# Designing an antibody against ribosomal protein uS8

The target is uS8, an RNA-binding protein of the small ribosomal subunit. The site centres on an exposed loop and neighbouring strands, where positive charges lie beside hydrophobic side chains.

Target sequence: MTMSDPIADMLTRIRNANTAKHDTVDVPASKMKIAIAEILLKEGYIKSFEIEEVGSFKTIHITLKYGKDKNEKVITGLKRISKPGLRVYANSTELPRVLGGLGVAIISTNKGVLTDKAARNANVGGEVLAFIW

Starting antibody Fv: VH: QVQLVQSGAEVKKPGASVKLSCKASGYDPGFEVIHWVRQAPGQSLEWLGWINLNFPASQYSQKFQDRVTITRDTSARTSYMELSSLRSGDTAVYFCARDPDEDDGIYFEYWGKGTLVTVSS VL: DIQMTQSPDSLAVSLGERATINCKSSQSVLYEGSGKNYLAWYQQKPGQPPKVLIYWASTRASGVPDRFSASGSGTDFTLTISSLQAADVAVYYCHQRLSDESTFGQGTKVEIK

All structures and binding effects here are computational predictions, not experimental measurements.

Binder residues are marked HC (heavy chain) or LC (light chain) and numbered sequentially along each chain. Unmarked residues belong to the target.

At the start, HC Val33 and HC Trp50 rest against Leu86, HC Phe31 and HC Phe55 meet Phe131, and HC Asp103 forms salt bridges with Arg15 and Lys79. The light chain holds Pro84 and Gly85. Each step is compared with the baseline, the best design so far.

## Step 1: HC Asp104Gln

Q: With HC Asp104Gln, is the binder predicted to become less sticky toward the target?

A: Yes, less sticky, so the baseline stays. Neither side chain makes a lasting target contact from this CDR-H3 position, leaving the loss unexplained. Removing a negative charge near a positive surface may contribute.

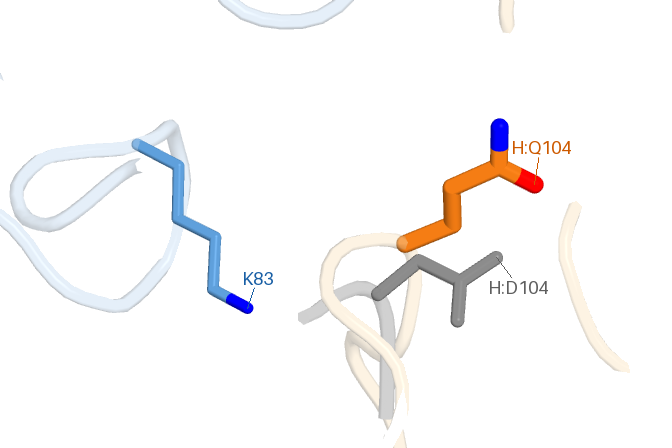
HC Asp104Gln near Lys83, with the old side chain gray, the new one orange and the target blue. Throughout, dashed lines are the polar contacts of just the one model drawn; the text follows the consensus of the predictions, so the two can differ.

## Step 2: HC Glu102Asp + LC Ser34Asp

Q: What is the likely effect of HC Glu102Asp + LC Ser34Asp?

A: Likely a gain in binding, and both enter the baseline. HC position 102 in CDR-H3 shortens but still only grazes Lys83. LC position 34 in CDR-L1 shifts from brushing Asp5 to brushing Met3. HC Asp103 now packs against Lys79, while LC Leu98 loses its backbone hydrogen bond to Gly85. Neither replacement can be credited alone.

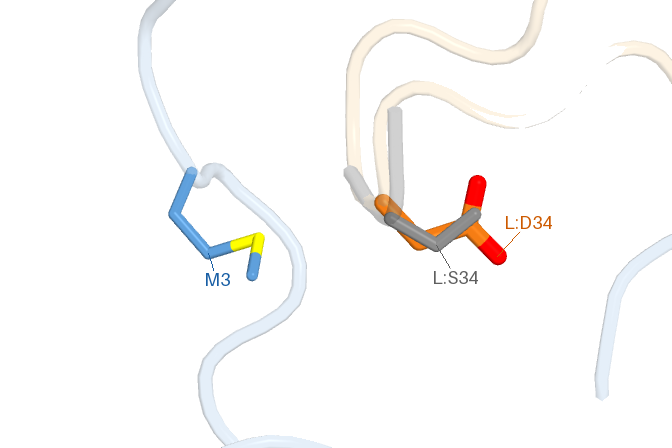
LC Ser34Asp beside Met3.

## Step 3: HC Gly105Leu

Q: Does the prediction for HC Gly105Leu favour binding or disfavour it?

A: It favours it, and the leucine is carried forward. Contacts do not explain why, since both residues merely skim Lys83. Replacing a flexible glycine may steady CDR-H3.

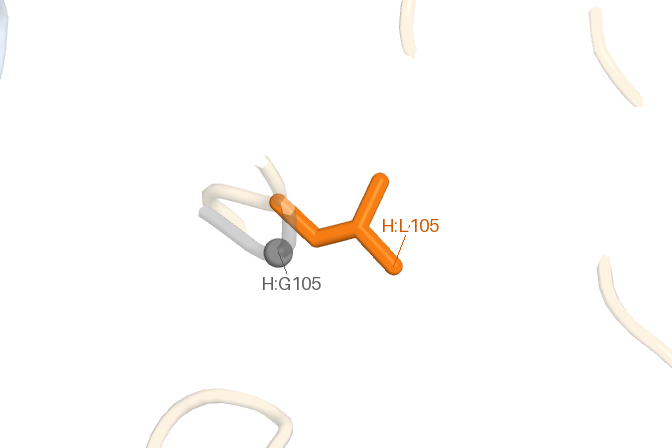
HC Gly105Leu, with no target residue close enough to draw.

## Step 4: HC Asp103Trp

Q: Is HC Asp103Trp expected to let the binder engage the target more strongly?

A: No, less strongly, and it is dropped. Tryptophan keeps this CDR-H3 residue's packing on Lys79 and hydrogen bonds to Arg80 and Lys83, and adds packing on Lys83 and Leu86. HC Asp104 also gains a salt bridge to Arg15. Despite the extra contacts, a small acid probably suits these positive surroundings better.

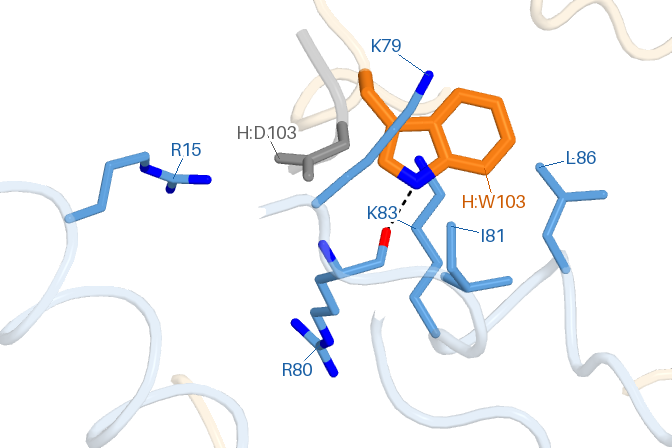
HC Asp103Trp among Arg15, Lys79, Arg80, Lys83 and Leu86.

## Step 5: HC Trp50Met

Q: Does HC Trp50Met retain, exceed or fall short of the baseline's predicted binding?

A: It falls far short and is discarded. Both side chains reach Leu86 from CDR-H2. A flexible methionine probably cannot reproduce the broad, rigid surface of tryptophan's fused rings.

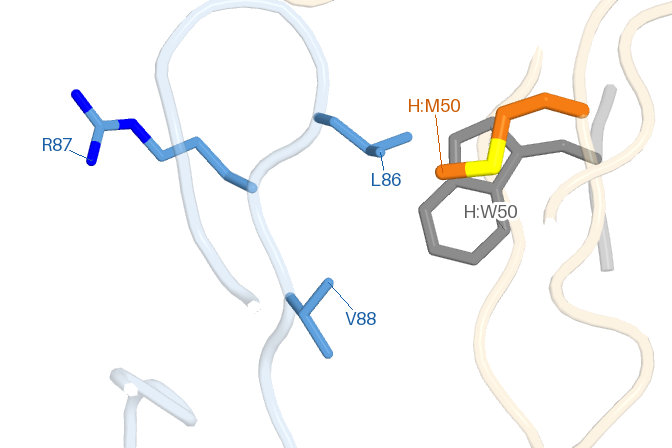
HC Trp50Met beside Leu86, Arg87 and Val88.

## Step 6: LC Tyr31Trp

Q: With LC Tyr31Trp, does the modelled binder become less sticky?

A: No, about equally sticky, so tyrosine stays. This CDR-L1 position keeps its packing on Pro84 and trades a hydrogen bond to Arg87 for contact with Ser4. HC Asp103 gains a salt bridge to Lys79. Either aromatic ring seems adequate against the proline.

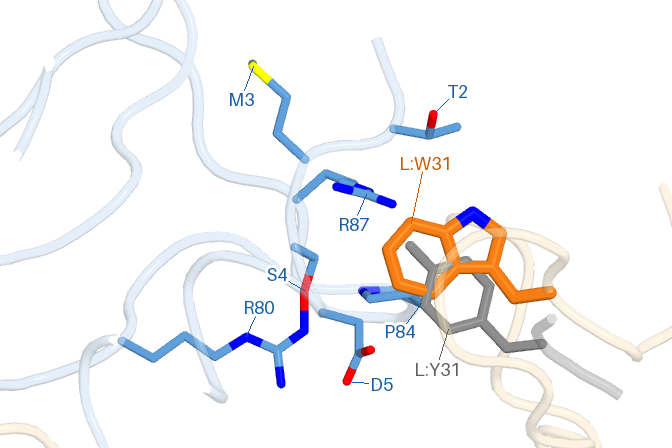
LC Tyr31Trp near Ser4, Pro84 and Arg87.

## Step 7: LC Tyr31Ser + LC Arg97Pro

Q: What is the likely effect of LC Tyr31Ser + LC Arg97Pro?

A: Likely a loss in binding, and neither is kept. Serine gives up the tyrosine's contacts with Pro84 and Arg87. Proline in CDR-L3 loses the arginine's hydrogen bonds to the Gly85 backbone. New contacts elsewhere, including a hydrogen bond from HC Trp50 to Gly85, apparently do not compensate. Either replacement could be responsible.

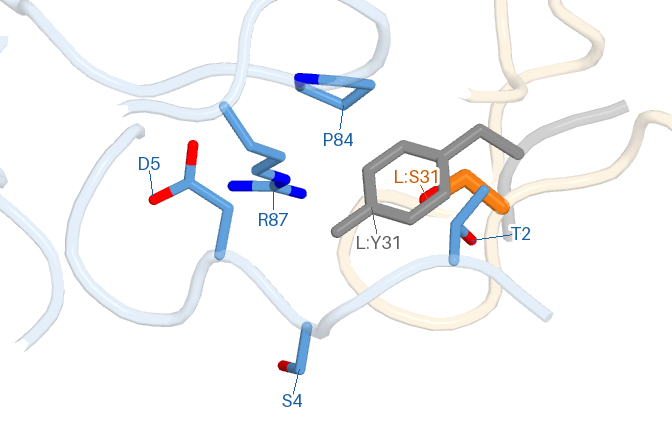
LC Tyr31Ser near Asp5, Pro84 and Arg87.

## Step 8: HC Trp50Phe + LC Arg97Leu

Q: Is HC Trp50Phe + LC Arg97Leu predicted to favour binding or disfavour it?

A: The pair strongly disfavours it and is set aside. Phenylalanine still meets Leu86, with a smaller ring, while the new leucine loses the hydrogen bonds to Gly85. The result fits a preference for tryptophan at HC position 50, though the two effects cannot be separated.

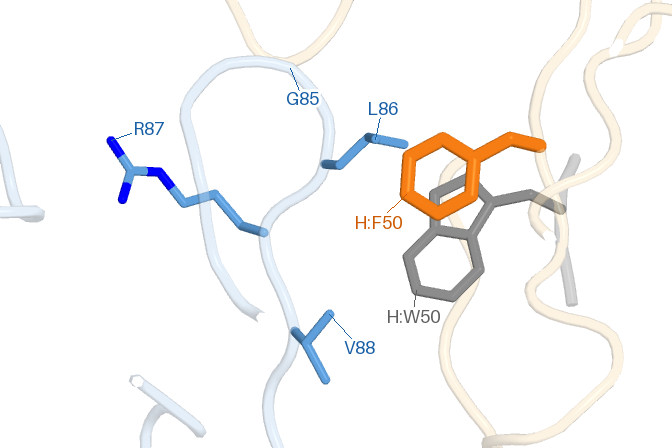
HC Trp50Phe beside Gly85, Leu86, Arg87 and Val88.

## Step 9: LC Tyr38Leu + LC Arg97Glu

Q: Is LC Tyr38Leu + LC Arg97Glu expected to let the binder engage more strongly?

A: No, less strongly, so the baseline stands. Leucine in CDR-L1 preserves contact with Pro84, but glutamate loses the hydrogen bonds to Gly85, and LC Tyr31 releases Arg87. Every replacement of LC Arg97 so far breaks its hold on Gly85, suggesting that arginine matters, although it is never changed alone.

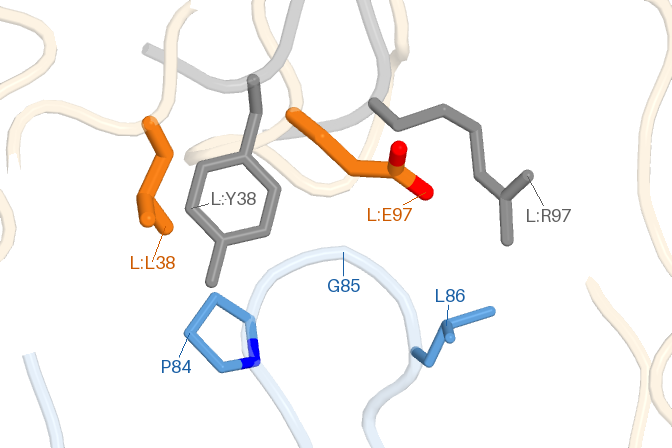
LC Tyr38Leu + LC Arg97Glu around Pro84, Gly85 and Leu86.

## Step 10: HC Asp103Leu + LC Asp100Asn

Q: Does HC Asp103Leu + LC Asp100Asn retain, exceed or fall short of the baseline's computed binding?

A: It falls far short, and both are dropped. Leucine lies against Arg15, Leu78, Lys79 and Arg80 and keeps the backbone bond to Lys83, but loses the hydrogen bond to Arg80. LC position 100 in CDR-L3 only grazes the target loop either way. Both replacements remove negative charge near positive residues, a plausible shared cause.

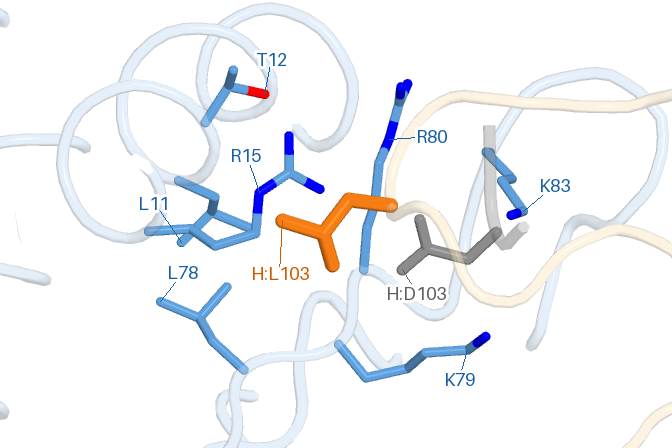
HC Asp103Leu among Arg15, Leu78, Lys79, Arg80 and Lys83.

## Step 11: HC Gly30Leu

Q: With HC Gly30Leu, is the binder predicted to become less sticky?

A: No, it becomes stickier, and this is the new baseline. Glycine in CDR-H1 has no lasting contact, whereas leucine nestles against Leu99, Phe131 and Trp133. HC Phe31 moves from Lys79 and Phe131 to Leu86 and Val88, and HC Asp101 gains a backbone hydrogen bond to Lys79. Covering the hydrophobic patch probably drives the gain.

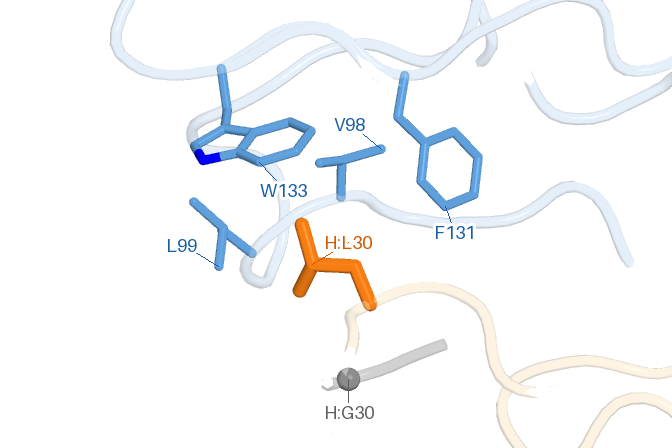
HC Gly30Leu against Val98, Leu99, Phe131 and Trp133.

## Step 12: HC Ala57Ile

Q: What is the likely effect of HC Ala57Ile?

A: Likely no real change in binding, so alanine stays. Isoleucine in CDR-H2 turns a glancing contact with Val88 into packing, but HC Phe55 loses that same partner. HC Phe31 swaps Leu86 for Phe131, and HC Asp101 releases Lys79. Gains and losses seem to cancel.

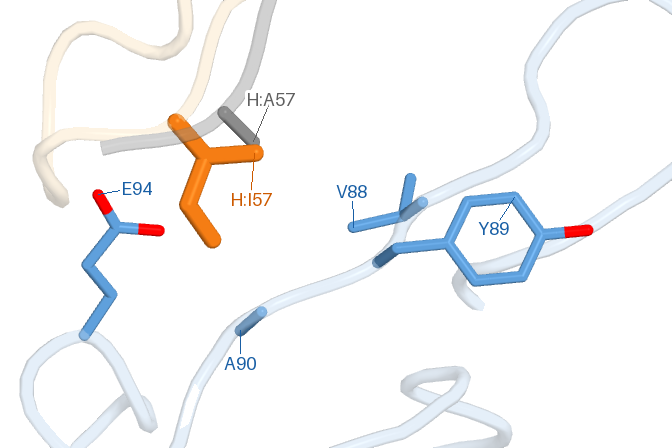
HC Ala57Ile beside Val88 and Tyr89.

## Step 13: LC Glu32Ser

Q: Does the prediction for LC Glu32Ser favour binding or disfavour it?

A: Neither, it seems, and the baseline holds. Glutamate in CDR-L1 has no stable partner, while serine hydrogen-bonds to Thr2. A close approach of like charges between LC Asp34 and Asp5 also disappears. Such exposed polar contacts may be worth little, because water competes for them.

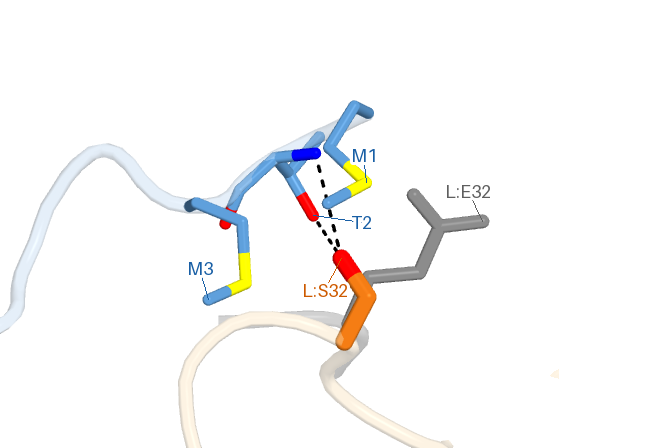
LC Glu32Ser near Met1, Thr2 and Met3.

## Step 14: LC Gly33Trp

Q: Is LC Gly33Trp expected to let the binder engage more strongly?

A: No, about as strongly, so it is not adopted. Where glycine brushes Met3 and Asp5 from CDR-L1, tryptophan lies against Met1 and Asp5. The like-charge approach again disappears. The target's N-terminus may be too mobile to reward extra packing.

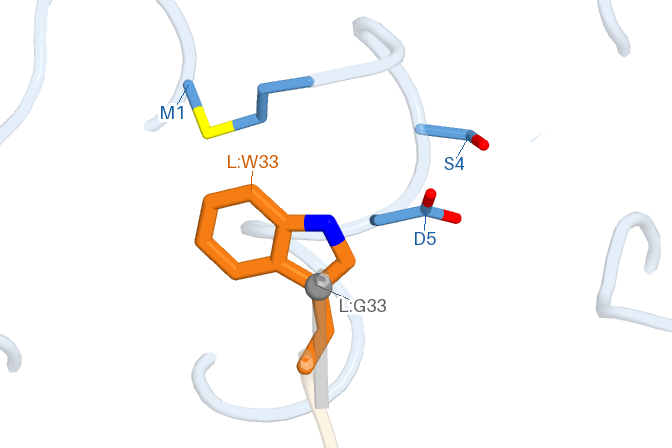
LC Gly33Trp near Met1, Ser4 and Asp5.

## Step 15: HC Leu30Trp + LC Asp34Tyr

Q: Does HC Leu30Trp + LC Asp34Tyr retain, exceed or fall short of the baseline's predicted binding?

A: It falls far short and is discarded. Tryptophan keeps Trp133 and reaches Val98, but loses Leu99 and Phe131. Tyrosine removes the like charge beside Asp5 and extends to Ser4, Pro6 and Pro84. Backbone hydrogen bonds from HC Leu105 to Lys83 and LC Leu98 to Gly85 disappear. Either bulky ring may unsettle the fit.

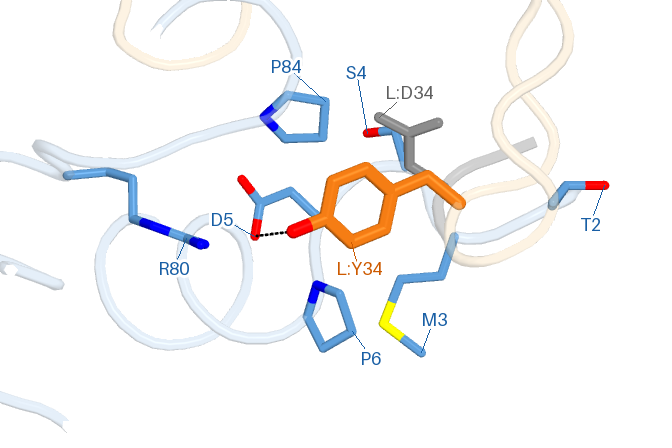
LC Asp34Tyr beside Ser4, Asp5, Pro6 and Pro84.

## Step 16: HC Val33Asn + HC Ala57Gly

Q: With HC Val33Asn + HC Ala57Gly, does the modelled binder become less sticky?

A: Yes, much less sticky, and neither is kept. Asparagine in CDR-H1 still meets Leu86, but puts a polar amide against a hydrophobic partner. Glycine loses alanine's light touch on Val88 and Tyr89 and may loosen CDR-H2. Both could contribute.

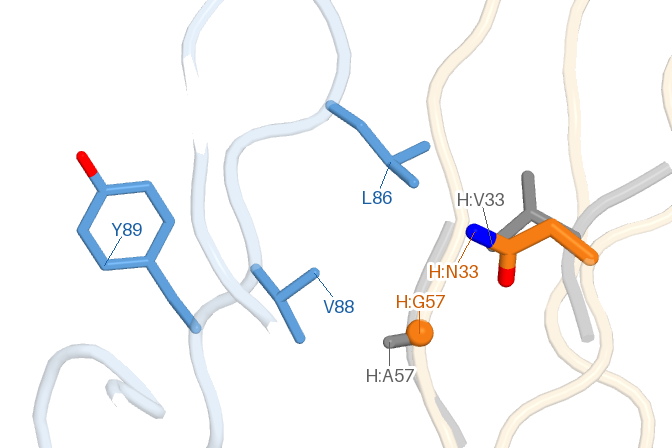
HC Val33Asn + HC Ala57Gly near Leu86, Val88 and Tyr89.

## Step 17: HC Phe31Trp + LC Gly35Ser

Q: What is the likely effect of HC Phe31Trp + LC Gly35Ser?

A: Likely a large loss in binding, so the baseline stays. Tryptophan keeps Ile81 and Val88 but exchanges Leu86 for Lys79 and Phe131. HC Phe55 loses Val88, and backbone hydrogen bonds to Lys79 and Lys83 vanish. Crowding is plausible, though the serine, which like the glycine has no lasting target contact, could also reshape CDR-L1.

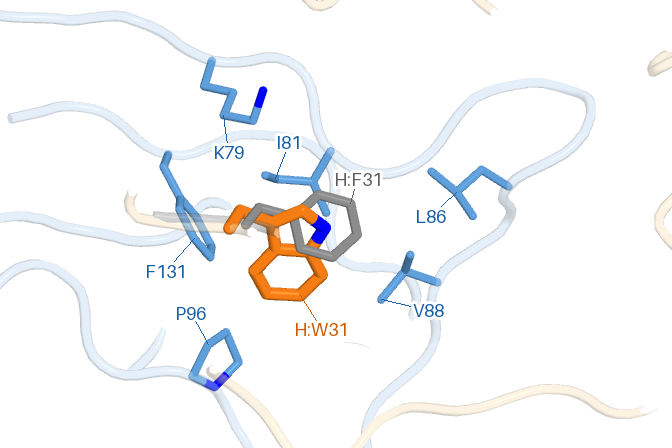
HC Phe31Trp among Lys79, Ile81, Leu86, Val88 and Phe131.

## The best design

The best design comes from step 11 and carries HC Gly30Leu + HC Glu102Asp + HC Gly105Leu + LC Ser34Asp. Its predicted binding is far better than the start's, and its interface is modelled with confidence.

Final sequence: VH: QVQLVQSGAEVKKPGASVKLSCKASGYDPLFEVIHWVRQAPGQSLEWLGWINLNFPASQYSQKFQDRVTITRDTSARTSYMELSSLRSGDTAVYFCARDPDDDDLIYFEYWGKGTLVTVSS VL: DIQMTQSPDSLAVSLGERATINCKSSQSVLYEGDGKNYLAWYQQKPGQPPKVLIYWASTRASGVPDRFSASGSGTDFTLTISSLQAADVAVYYCHQRLSDESTFGQGTKVEIK

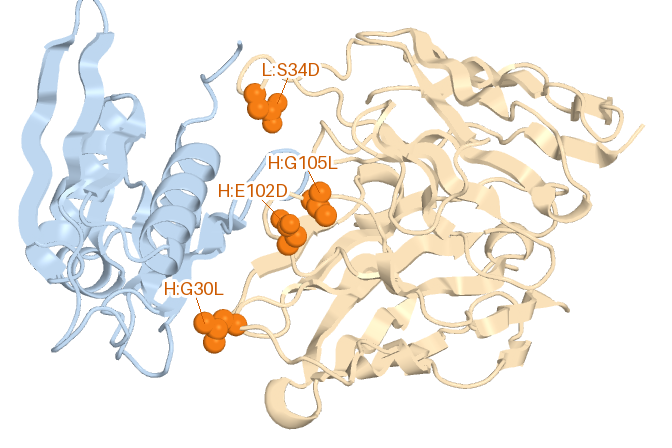
The final complex, with the target pale blue, the binder pale orange and side chains differing from the start as orange spheres.

## What this target wants

The predictions favour well-fitted hydrophobic side chains: HC Leu30 against Leu99, Phe131 and Trp133, HC Phe31 and HC Phe55 around Val88, and HC Val33 and HC Trp50 on Leu86. Near Arg15 and Lys79 they favour an acidic CDR-H3, notably HC Asp103 and HC Asp104, with leucine preferred over glycine at HC position 105. On the light chain they favour an aromatic ring at position 31 against Pro84, and probably Arg97 to hold the Gly85 backbone.

They argue against removing those acids or shrinking HC Trp50. Paired replacements also caution against tryptophan at HC positions 30 and 31 and a polar residue at HC position 33. Extra contacts with the target's N-terminus, or more bulk at HC position 57, bring no clear predicted gain.